Reading a nanobody interface on an Orc1-like AAA ATPase domain

Near the start of the target chain, where a loop gives way to a helix, an arginine holds out a long, positively charged side chain. It is the most distinctive feature of this site, and a binder can meet it with an opposite charge, a flat ring or both. The target is the Orc1-like AAA ATPase domain-containing protein from Euzebya, and the binder is a nanobody. Every structure and binding effect described here is computed, not measured.

Target sequence: MTPFVGRRREVDALTARAVAGLDGESGVVVVAGPPGIGKSTLVDVVLAPLRSRDPIEVRHAHPDVPGWGLAALRGLIPPALVPPAPHIVVLEDLERLPLPALLALPEAVEGVRAARLLVIAQLCTTEDTPAAVHRMLEDPRLEVTRLRPLSSRDVEEMVVSAGLGAPGGRVSRAVQRATDGNPGLVRALVDTLVAEGAAS
Starting nanobody: EVQLVESGGGVVQPGGSLRLSCAASGSFDSINLMAWYRQAPGKQRELVALITSDGRISSADSVKGRFTISRVNAKDTVYLQMNSLRPEDTALYYCYMQPYAGGSLYHYWGQGTLVTVSS

Co-folded model of the target and the binder:
Amino acid sequence: MTPFVGRRREVDALTARAVAGLDGESGVVVVAGPPGIGKSTLVDVVLAPLRSRDPIEVRHAHPDVPGWGLAALRGLIPPALVPPAPHIVVLEDLERLPLPALLALPEAVEGVRAARLLVIAQLCTTEDTPAAVHRMLEDPRLEVTRLRPLSSRDVEEMVVSAGLGAPGGRVSRAVQRATDGNPGLVRALVDTLVAEGAAS
Amino acid sequence: EVQLVESGGGVVQPGGSLRLSCAASGSFDSINLMAWYRQAPGKQRELVALITSDGRISSADSVKGRFTISRVNAKDTVYLQMNSLRPEDTALYYCYMQPYAGGSLYHYWGQGTLVTVSS
């Protein structure tokens, strides 16, 4: 069983927030970061212990929904989820929305609260992400977590725990350089190196 | 590595009380989440109660007001105080913890402790 490396602050914060959501503290949480940074993995790790208590629905953002607001969000969340029980909805691929709809996300917060929902939205950002999206992420109605590549220390932890050398060693530095701390690439490269060592 | 040891299960009459405990041992930094789950015969394992590192608590609706989870950080121990027990609370109760070791988050399950509520 492979442990989840890094992200202690983000894991702790999102865990507490998700638990609050199960008890009716509504809102919109945005997990933002570049492709391959592990947004869905973080959300999955946090929600796994909670899934046996309440339904947690995963939805893809729908690019054809004109105008964001309560009506658009209700189209992503079944009307039957407006019962008294609190729910968590995970929205994936927010970047696939038309830009005006994406920029209206803060306006959906009031409707999400009225529906007694916690929305955990995943947003992929790149160098081409418009400045307006970054400004939207500063809106205080949104609770935003931005994910960065793993630190060199976290990469080293993955390499050393896999048995690929001592702390600060040559392998750790090579893995860091080859992956730039991208968690998916680090795991893949580490697994390959372990398999090559066993074959040797 | 971390080991979880549950205790406190047993047989009790309806309306009675039990206190479950679970202690974590081994090498770790901190624990993100501590929880109790239960599994009755023929049913899926369900979350009973949990407590986060910052002390936030959540409980299943079926046990609210009757069960209380608490933790003692100095002993890395989680408790489940079970009051007003009912026959439907009969289950194998599992401790669950998410400790950090180094920069990594791990998941551990206890072996379970049986609670039987019958007259």
């Amino acid at each position: 069983m492979t442990p989840f490396v890094g992200r202690r602050r983000e894991v702790d914060a999102l865990t507490a927030r998700a638990v609050a959501g199960l008890d009716g503290e509504s809102g919109v949480v945005v997990v933002a970061g570049p492709p391959g940074i592990g947004k869905s993995t973080l959300v999955d790790v946090v929600l796994a212990p909670l899934r046996s208590r309440d339904p947690i629905e995963v939805r893809h953002a729908h690019p054809d929904v004109p105008g964001w607001g309560l009506a658009a969000l209700r189209g992503l969340i079944p009307p039957a989820l407006v019962p008294p029980a609190p729910h968590i909805v995970v929205l994936e691929d927010l970047e696939r929305l038309p830009l005006p709809a994406l920029l209206a996300l803060p306006e959906a917060v009031e409707g999400v609260r009225a529906a007694r929902l916690l929305v955990i939205a995943q947003l992929c950002t790149t160098e081409d992400t418009p400045a307006a999206v970054h400004r939207m992420l500063e809106d205080p109605r949104l609770e935003v977590t931005r994910l960065r590549p793993l630190s060199s220390r976290d990469v080293e932890e993955m390499v050393v725990s896999a048995g690929l050398g001592a702390p600060g060693g040559r392998v750790s530095r090579a893995v860091q350089r080859a992956t730039d701390g991208n968690p998916g690439l680090v795991r893949a490269l580490v697994d390959t190196l372990v398999a090559e060592g066993a074959a040797s | 590595e971390v080991q979880l040891v549950e205790s406190g299960g047993g047989v009790v009459q309806p309306g009675g009380s039990l206190r479950l405990s679970c202690a974590a041992s081994g090498s770790f930094d901190s624990i993100n989440l501590m929880a109790w789950y239960r599994q009755a015969p023929g049913k899926q394992r369900e979350l009973v109660a949990l407590i986060t590192s910052d002390g936030r608590i959540s409980s299943a609706d079926s046990v609210k007001g009757r069960f209380t989870i608490s933790r003692v950080n100095a002993k890395d121990t989680v408790y489940l105080q079970m009051n007003s027990l009912r026959p439907e609370d009969t289950a194998l109760y599992y401790c669950y913890m998410q400790p950090y070791a180094g920069g990594s988050l791990y998941h551990y399950w206890g072996q379970g402790t049986l609670v039987t509520v019958s007259s």

Numbering is sequential along each chain shown. The arginine is the target's Arg8. In the starting model, binder Asp29 in CDR1 forms a salt bridge with it, while binder Tyr100 in CDR3 packs on it and hydrogen-bonds to target Asp12. Around this centre lie three other areas. CDR2 covers a mostly nonpolar helix face around target Val19 and Ala20, with Glu25 at its edge. Binder Leu33 and Tyr37 meet target Pro49. The rest of CDR3 runs along the target's first residues, pairing backbone to backbone with Phe4 and Gly6.

Each mutant below is built on the incumbent, the best design so far. Before reading on from each edit, try to guess how it fares.

1. For the R56Y mutant, we'd expect binding to be much weaker than the incumbent's. Position 56 is in CDR2. Arg56 packs on target Val19 and Ala20 and forms a salt bridge with Glu25. Tyr56 keeps the packing but exchanges the salt bridge for a hydrogen bond to Asp23. A likely reason is charge: neutral tyrosine cannot pair with Glu25 as arginine does. The incumbent keeps Arg56.

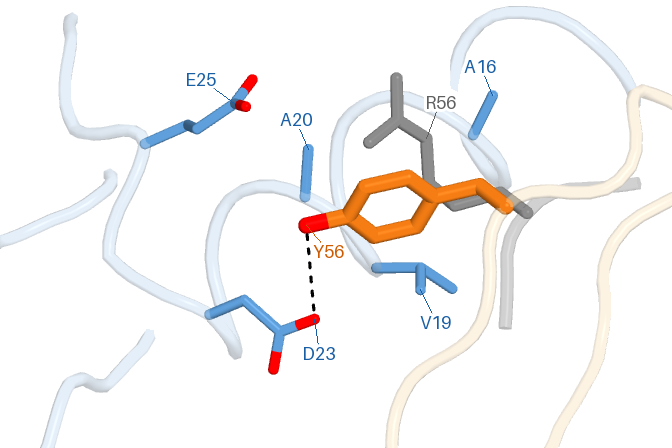
R56Y in close-up, with the old side chain gray, the new one orange and target residues Ala16, Val19, Ala20, Asp23 and Glu25 blue. Throughout, dashed lines are the polar contacts of just the one model drawn; the text counts only contacts that most of the models share.

2. When you put N32D into the binder, predicted affinity for the target falls sharply. Asn32, in CDR1, packs on target Thr15 and hydrogen-bonds to it. Asp32 loses both contacts and sits close to target Asp12. The two side chains are similar in size, so the added negative charge, facing another one, probably does the harm. Asn32 stays.

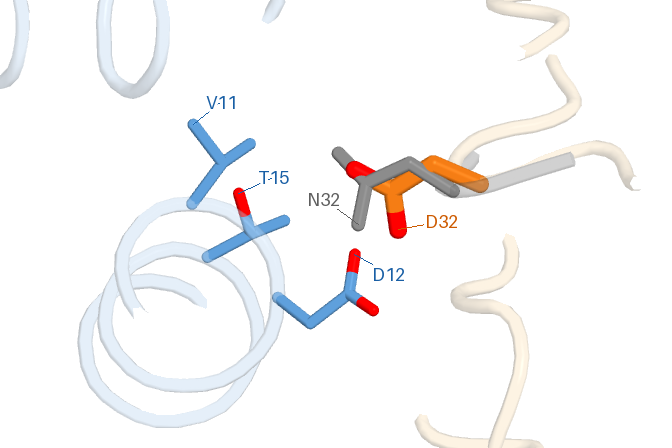
N32D in close-up, with target residues Val11, Asp12 and Thr15.

3. Mutant Y96E: predicted affinity loss. Tyr96 is in CDR3, where its ring only grazes target Pro49. Glu96 makes no lasting contact with the target at all, although binder Arg56 now packs on target Ala16. Swapping an aromatic ring for a charged chain beside a proline plausibly costs more than that new contact returns. The incumbent is unchanged.

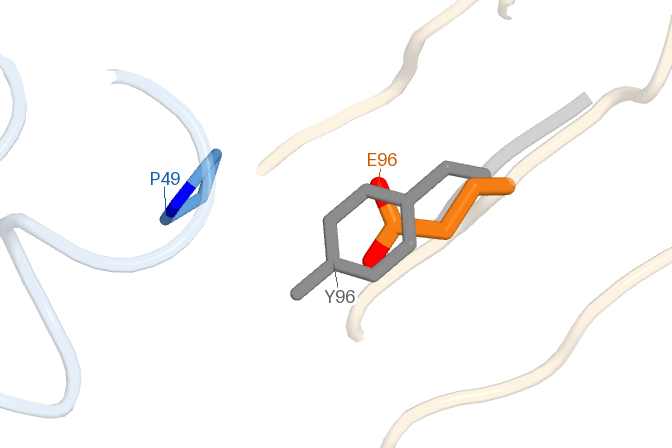
Y96E in close-up, with target residue Pro49.

4. Mutant D29Y, modelled against the target: a loss in affinity. This edit removes the CDR1 acid that forms the salt bridge with target Arg8, and Tyr29 makes only slight contact with that arginine. Elsewhere, binder His107 gains packing on target Met1 while binder Ser104 loses its packing on Pro3. The missing negative charge is the likeliest reason for the drop. Asp29 is retained.

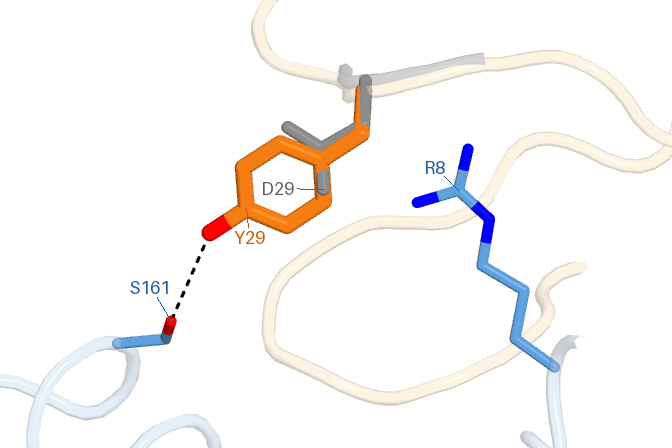
D29Y in close-up, with the old binder laid onto the new pose and target residues Arg8 and Ser161 drawn.

5. The G103S mutant's affinity probably stays level with the incumbent's. Gly103, in CDR3, pairs backbone to backbone with target Gly6, and Ser103 keeps that pairing. The serine also adds a side-chain hydrogen bond to target Asp154 and a backbone one to Glu157. The contacts do not show why these additions bring no predicted benefit. It is a useful reminder that counting hydrogen bonds is not the same as predicting affinity. The edit is not carried forward, so Gly103 remains.

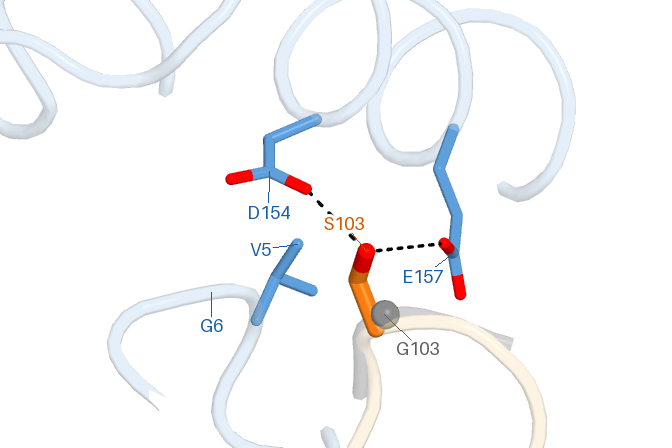
G103S in close-up, with target residues Val5, Gly6, Asp154 and Glu157.

6. For the L50Q mutant, we'd expect binding to be much weaker than the incumbent's. Leu50, in CDR2, packs on target Val19. With Gln50 the model no longer settles on a reliable placement, so there are no new contacts to read. Glutamine is not much different in size from leucine but is far more polar, which probably suits a nonpolar neighbour like Val19 poorly. Leu50 stays.

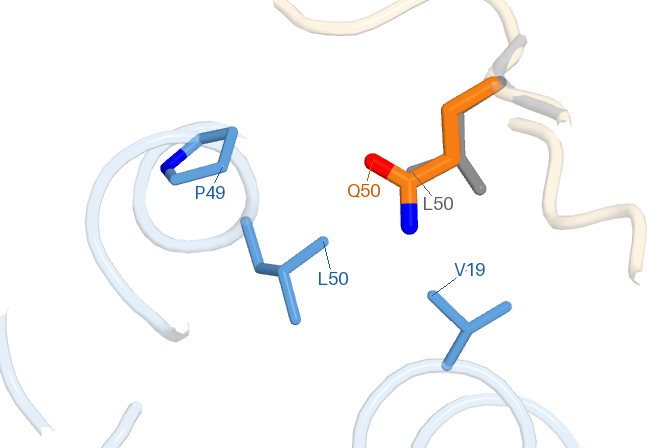
L50Q in close-up, with the mutant laid onto the earlier design's pose and target residues Val19, Pro49 and Leu50 drawn.

7. When you put L50Y into the binder, predicted affinity for the target drops by a large margin. The starting point is the same packing of binder Leu50 on target Val19, and again the mutant's placement is too uncertain to interpret. Tyrosine is bulkier than leucine and carries a polar hydroxyl, so size, polarity or both may be at fault. The incumbent still has Leu50.

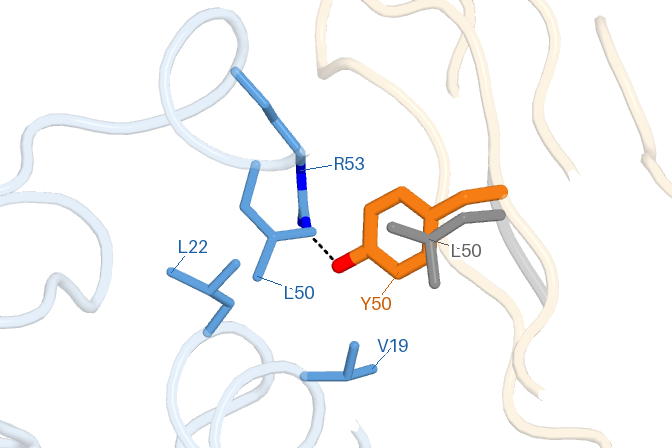
L50Y in close-up, with target residues Val19, Leu22, Leu50 and Arg53.

8. Mutant G102M: predicted affinity loss. Gly102, in CDR3, makes only marginal contact with target Glu157, and so does Met102, despite its much longer side chain. The listed contacts therefore do not explain the loss. All that can be said is that the added nonpolar bulk finds no useful partner here. Gly102 is kept.

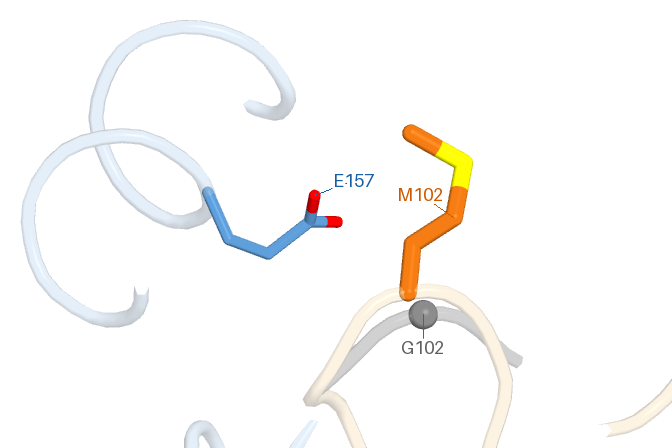
G102M in close-up, with target residue Glu157.

9. Mutant S58T, modelled against the target: a gain in affinity. Ser58, in CDR2, hydrogen-bonds to target Arg53. Thr58 keeps that bond and also packs on target Val19. Around it, binder Arg56 gains packing on Ala16, while binder Leu50 gives up its packing on Val19. Threonine is serine with one more methyl group, and that small nonpolar addition probably suits Val19. S58T is carried forward, and every mutant from here on contains it.

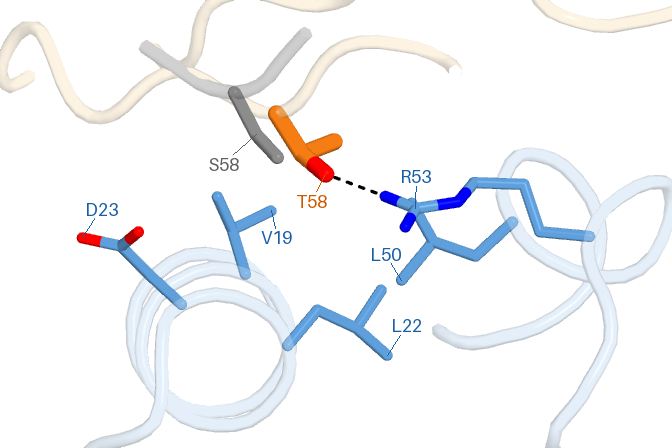
S58T in close-up, with target residues Val19, Leu22, Asp23, Leu50 and Arg53.

10. The L105I mutant's affinity probably sinks far below the incumbent's. Leu105, in CDR3, pairs backbone to backbone with target Phe4. Ile105 keeps the pairing and adds packing on Phe4, and binder Tyr100 gains a hydrogen bond to the backbone of Arg8. On contacts alone you might have guessed an improvement, so they do not explain the large drop. Leucine and isoleucine are equally greasy and the same size, which leaves side-chain shape as a possible but unproven cause. Leu105 stays.

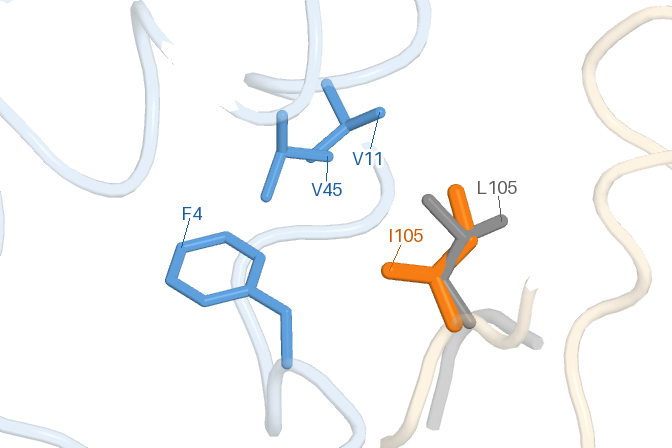
L105I in close-up, with target residues Phe4, Val11 and Val45.

11. For the H107V mutant, we'd expect binding to be on par with the incumbent's. His107, near the end of CDR3, packs on target Met1, and Val107 does the same. Because the contact is simple packing against a nonpolar residue, a small aliphatic side chain can probably stand in for the histidine ring. With no predicted advantage, the edit is not adopted and His107 remains.

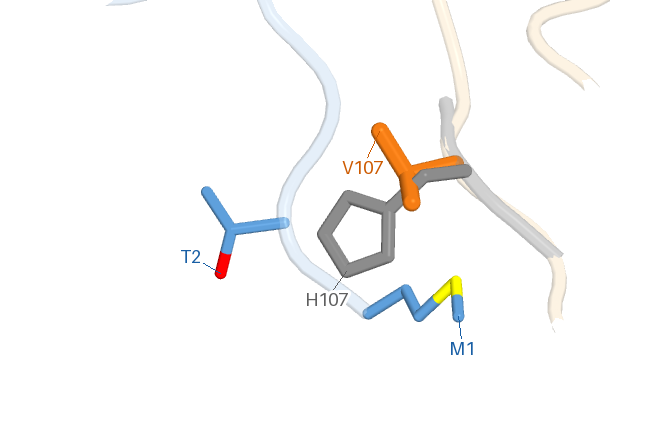
H107V in close-up, with target residues Met1 and Thr2.

12. When you put L33W into the binder, predicted affinity for the target falls steeply. Leu33, in CDR1, packs on target Pro49. With Trp33, the model gives no dependable placement, so the lost contacts cannot be traced one by one. Tryptophan is much larger than leucine, and the space beside Pro49 may simply be too small for it. The incumbent keeps Leu33.

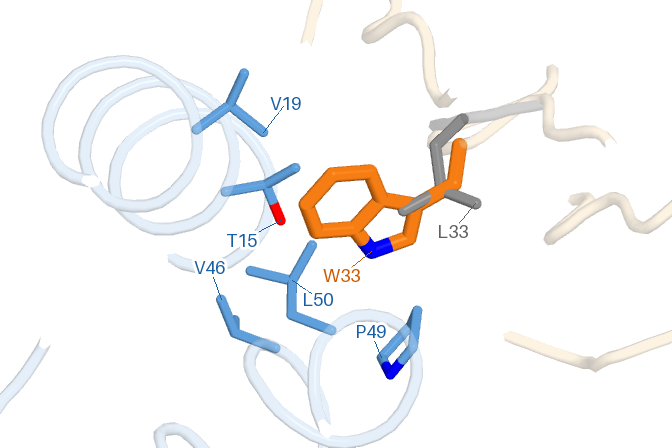
L33W in close-up, with target residues Thr15, Val19, Val46, Pro49 and Leu50.

13. Mutant T52Y: large predicted affinity loss. Thr52, in CDR2, is a compact residue packing on target Val19. Tyr52 leaves the model without a trustworthy arrangement at the interface. As at position 33, a big ring replaces a smaller side chain, and excess bulk is the plausible reason. Thr52 stays.

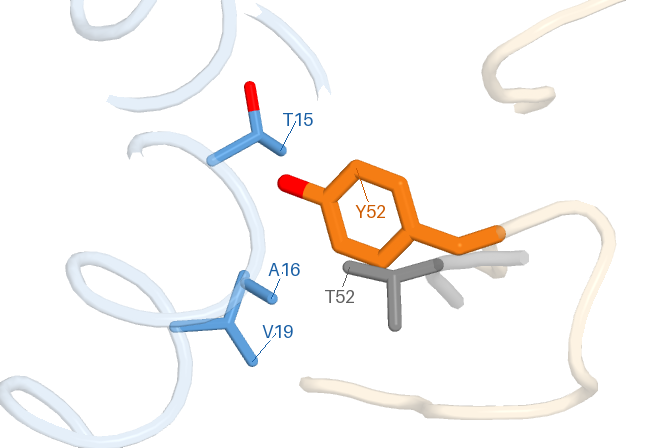
T52Y in close-up, with target residues Thr15, Ala16 and Val19.

14. Mutant Y106P, modelled against the target: a large loss in affinity. Tyr106, in CDR3, packs on target Pro3, whereas Pro106 merely brushes Met1. The damage spreads along the loop: binder Gly103 and Leu105 lose their backbone pairings with target Gly6 and Phe4, and binder Ser104 loses its hydrogen bond to Glu157. Without the large aromatic ring on Pro3, this stretch of CDR3 has probably lost an anchor. Tyr106 is retained.

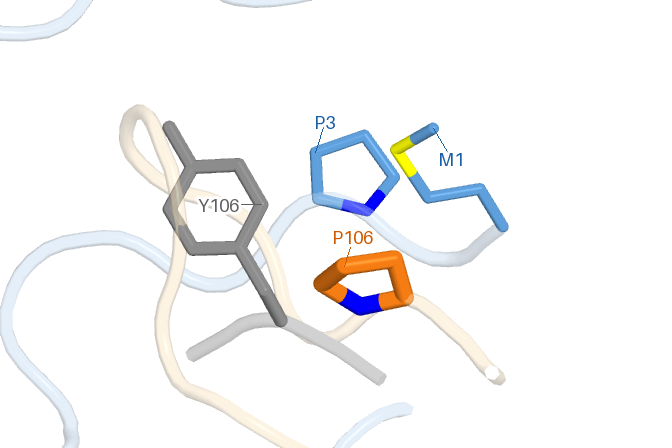
Y106P in close-up, with target residues Met1 and Pro3.

15. The Y100G mutant's affinity probably sinks far below the incumbent's. In the incumbent, Tyr100 packs on target Arg8 and Asp12 and hydrogen-bonds to Asp12. Gly100 has no side chain to do any of this, and the model finds no reliable placement for the mutant. Losing an aromatic ring at the centre of the site is the likely cause. Tyr100 stays.

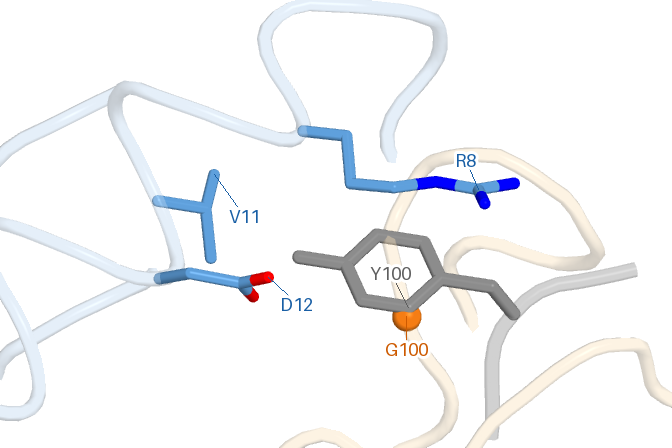
Y100G in close-up, with the mutant laid onto the earlier design's pose and target residues Arg8, Val11 and Asp12 drawn.

16. For the Y100W mutant, we'd expect binding to be stronger than the incumbent's. Trp100 keeps the hydrogen bond to target Asp12 and packs on Gly6, Arg8 and Val11, where Tyr100 packed on Arg8 and Asp12. Nearby, binder Asn32 gains packing on Asp12. The larger aromatic surface probably covers this mixed patch of charged and nonpolar residues better. Y100W is carried forward alongside S58T.

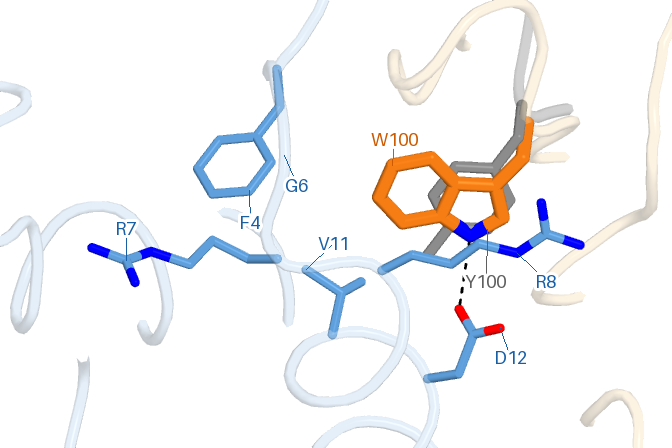
Y100W in close-up, with target residues Phe4, Gly6, Arg7, Arg8, Val11 and Asp12.

The overall best design is therefore the starting nanobody with S58T/Y100W, and it is predicted to bind better than the start.

Final nanobody: EVQLVESGGGVVQPGGSLRLSCAASGSFDSINLMAWYRQAPGKQRELVALITSDGRITSADSVKGRFTISRVNAKDTVYLQMNSLRPEDTALYYCYMQPWAGGSLYHYWGQGTLVTVSS

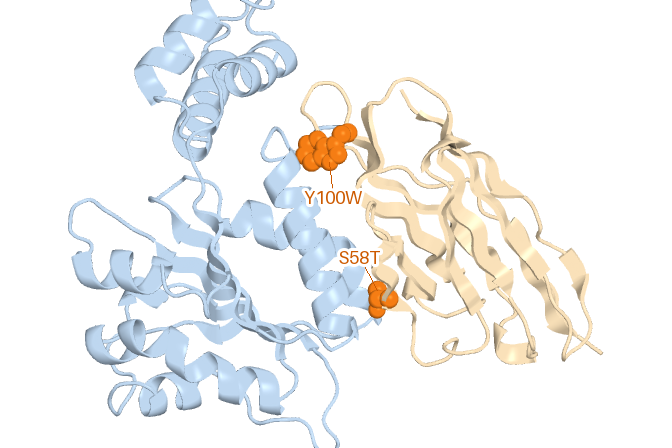
The whole final complex, with the target pale blue, the binder pale orange and the side chains that differ from the start shown as orange spheres.

What this target wants from a binder

Around target Arg8 and Asp12, the predictions favor a large aromatic at binder position 100, with tryptophan ahead of tyrosine and glycine far behind. They also favor an acid at 29 to pair with Arg8, and a neutral asparagine at 32, because an acid there faces Asp12.

On the helix face around Val19, they favor compact side chains: leucine at 50, and threonine at both 52 and 58. Arginine suits 56, where it can both pack and pair with Glu25. Avoid tyrosine at 50, 52 and 56, and glutamine at 50.

Beside Pro49, leucine at 33 and tyrosine at 96 are preferred to the tryptophan and glutamate tried there. Along the target's first residues, keep tyrosine at 106 and leucine at 105, though the reason for the latter is unclear. Glycine is preferred to methionine at 102, again without a clear explanation. Positions 103 and 107 look more tolerant, since serine and valine, respectively, are predicted to do no harm.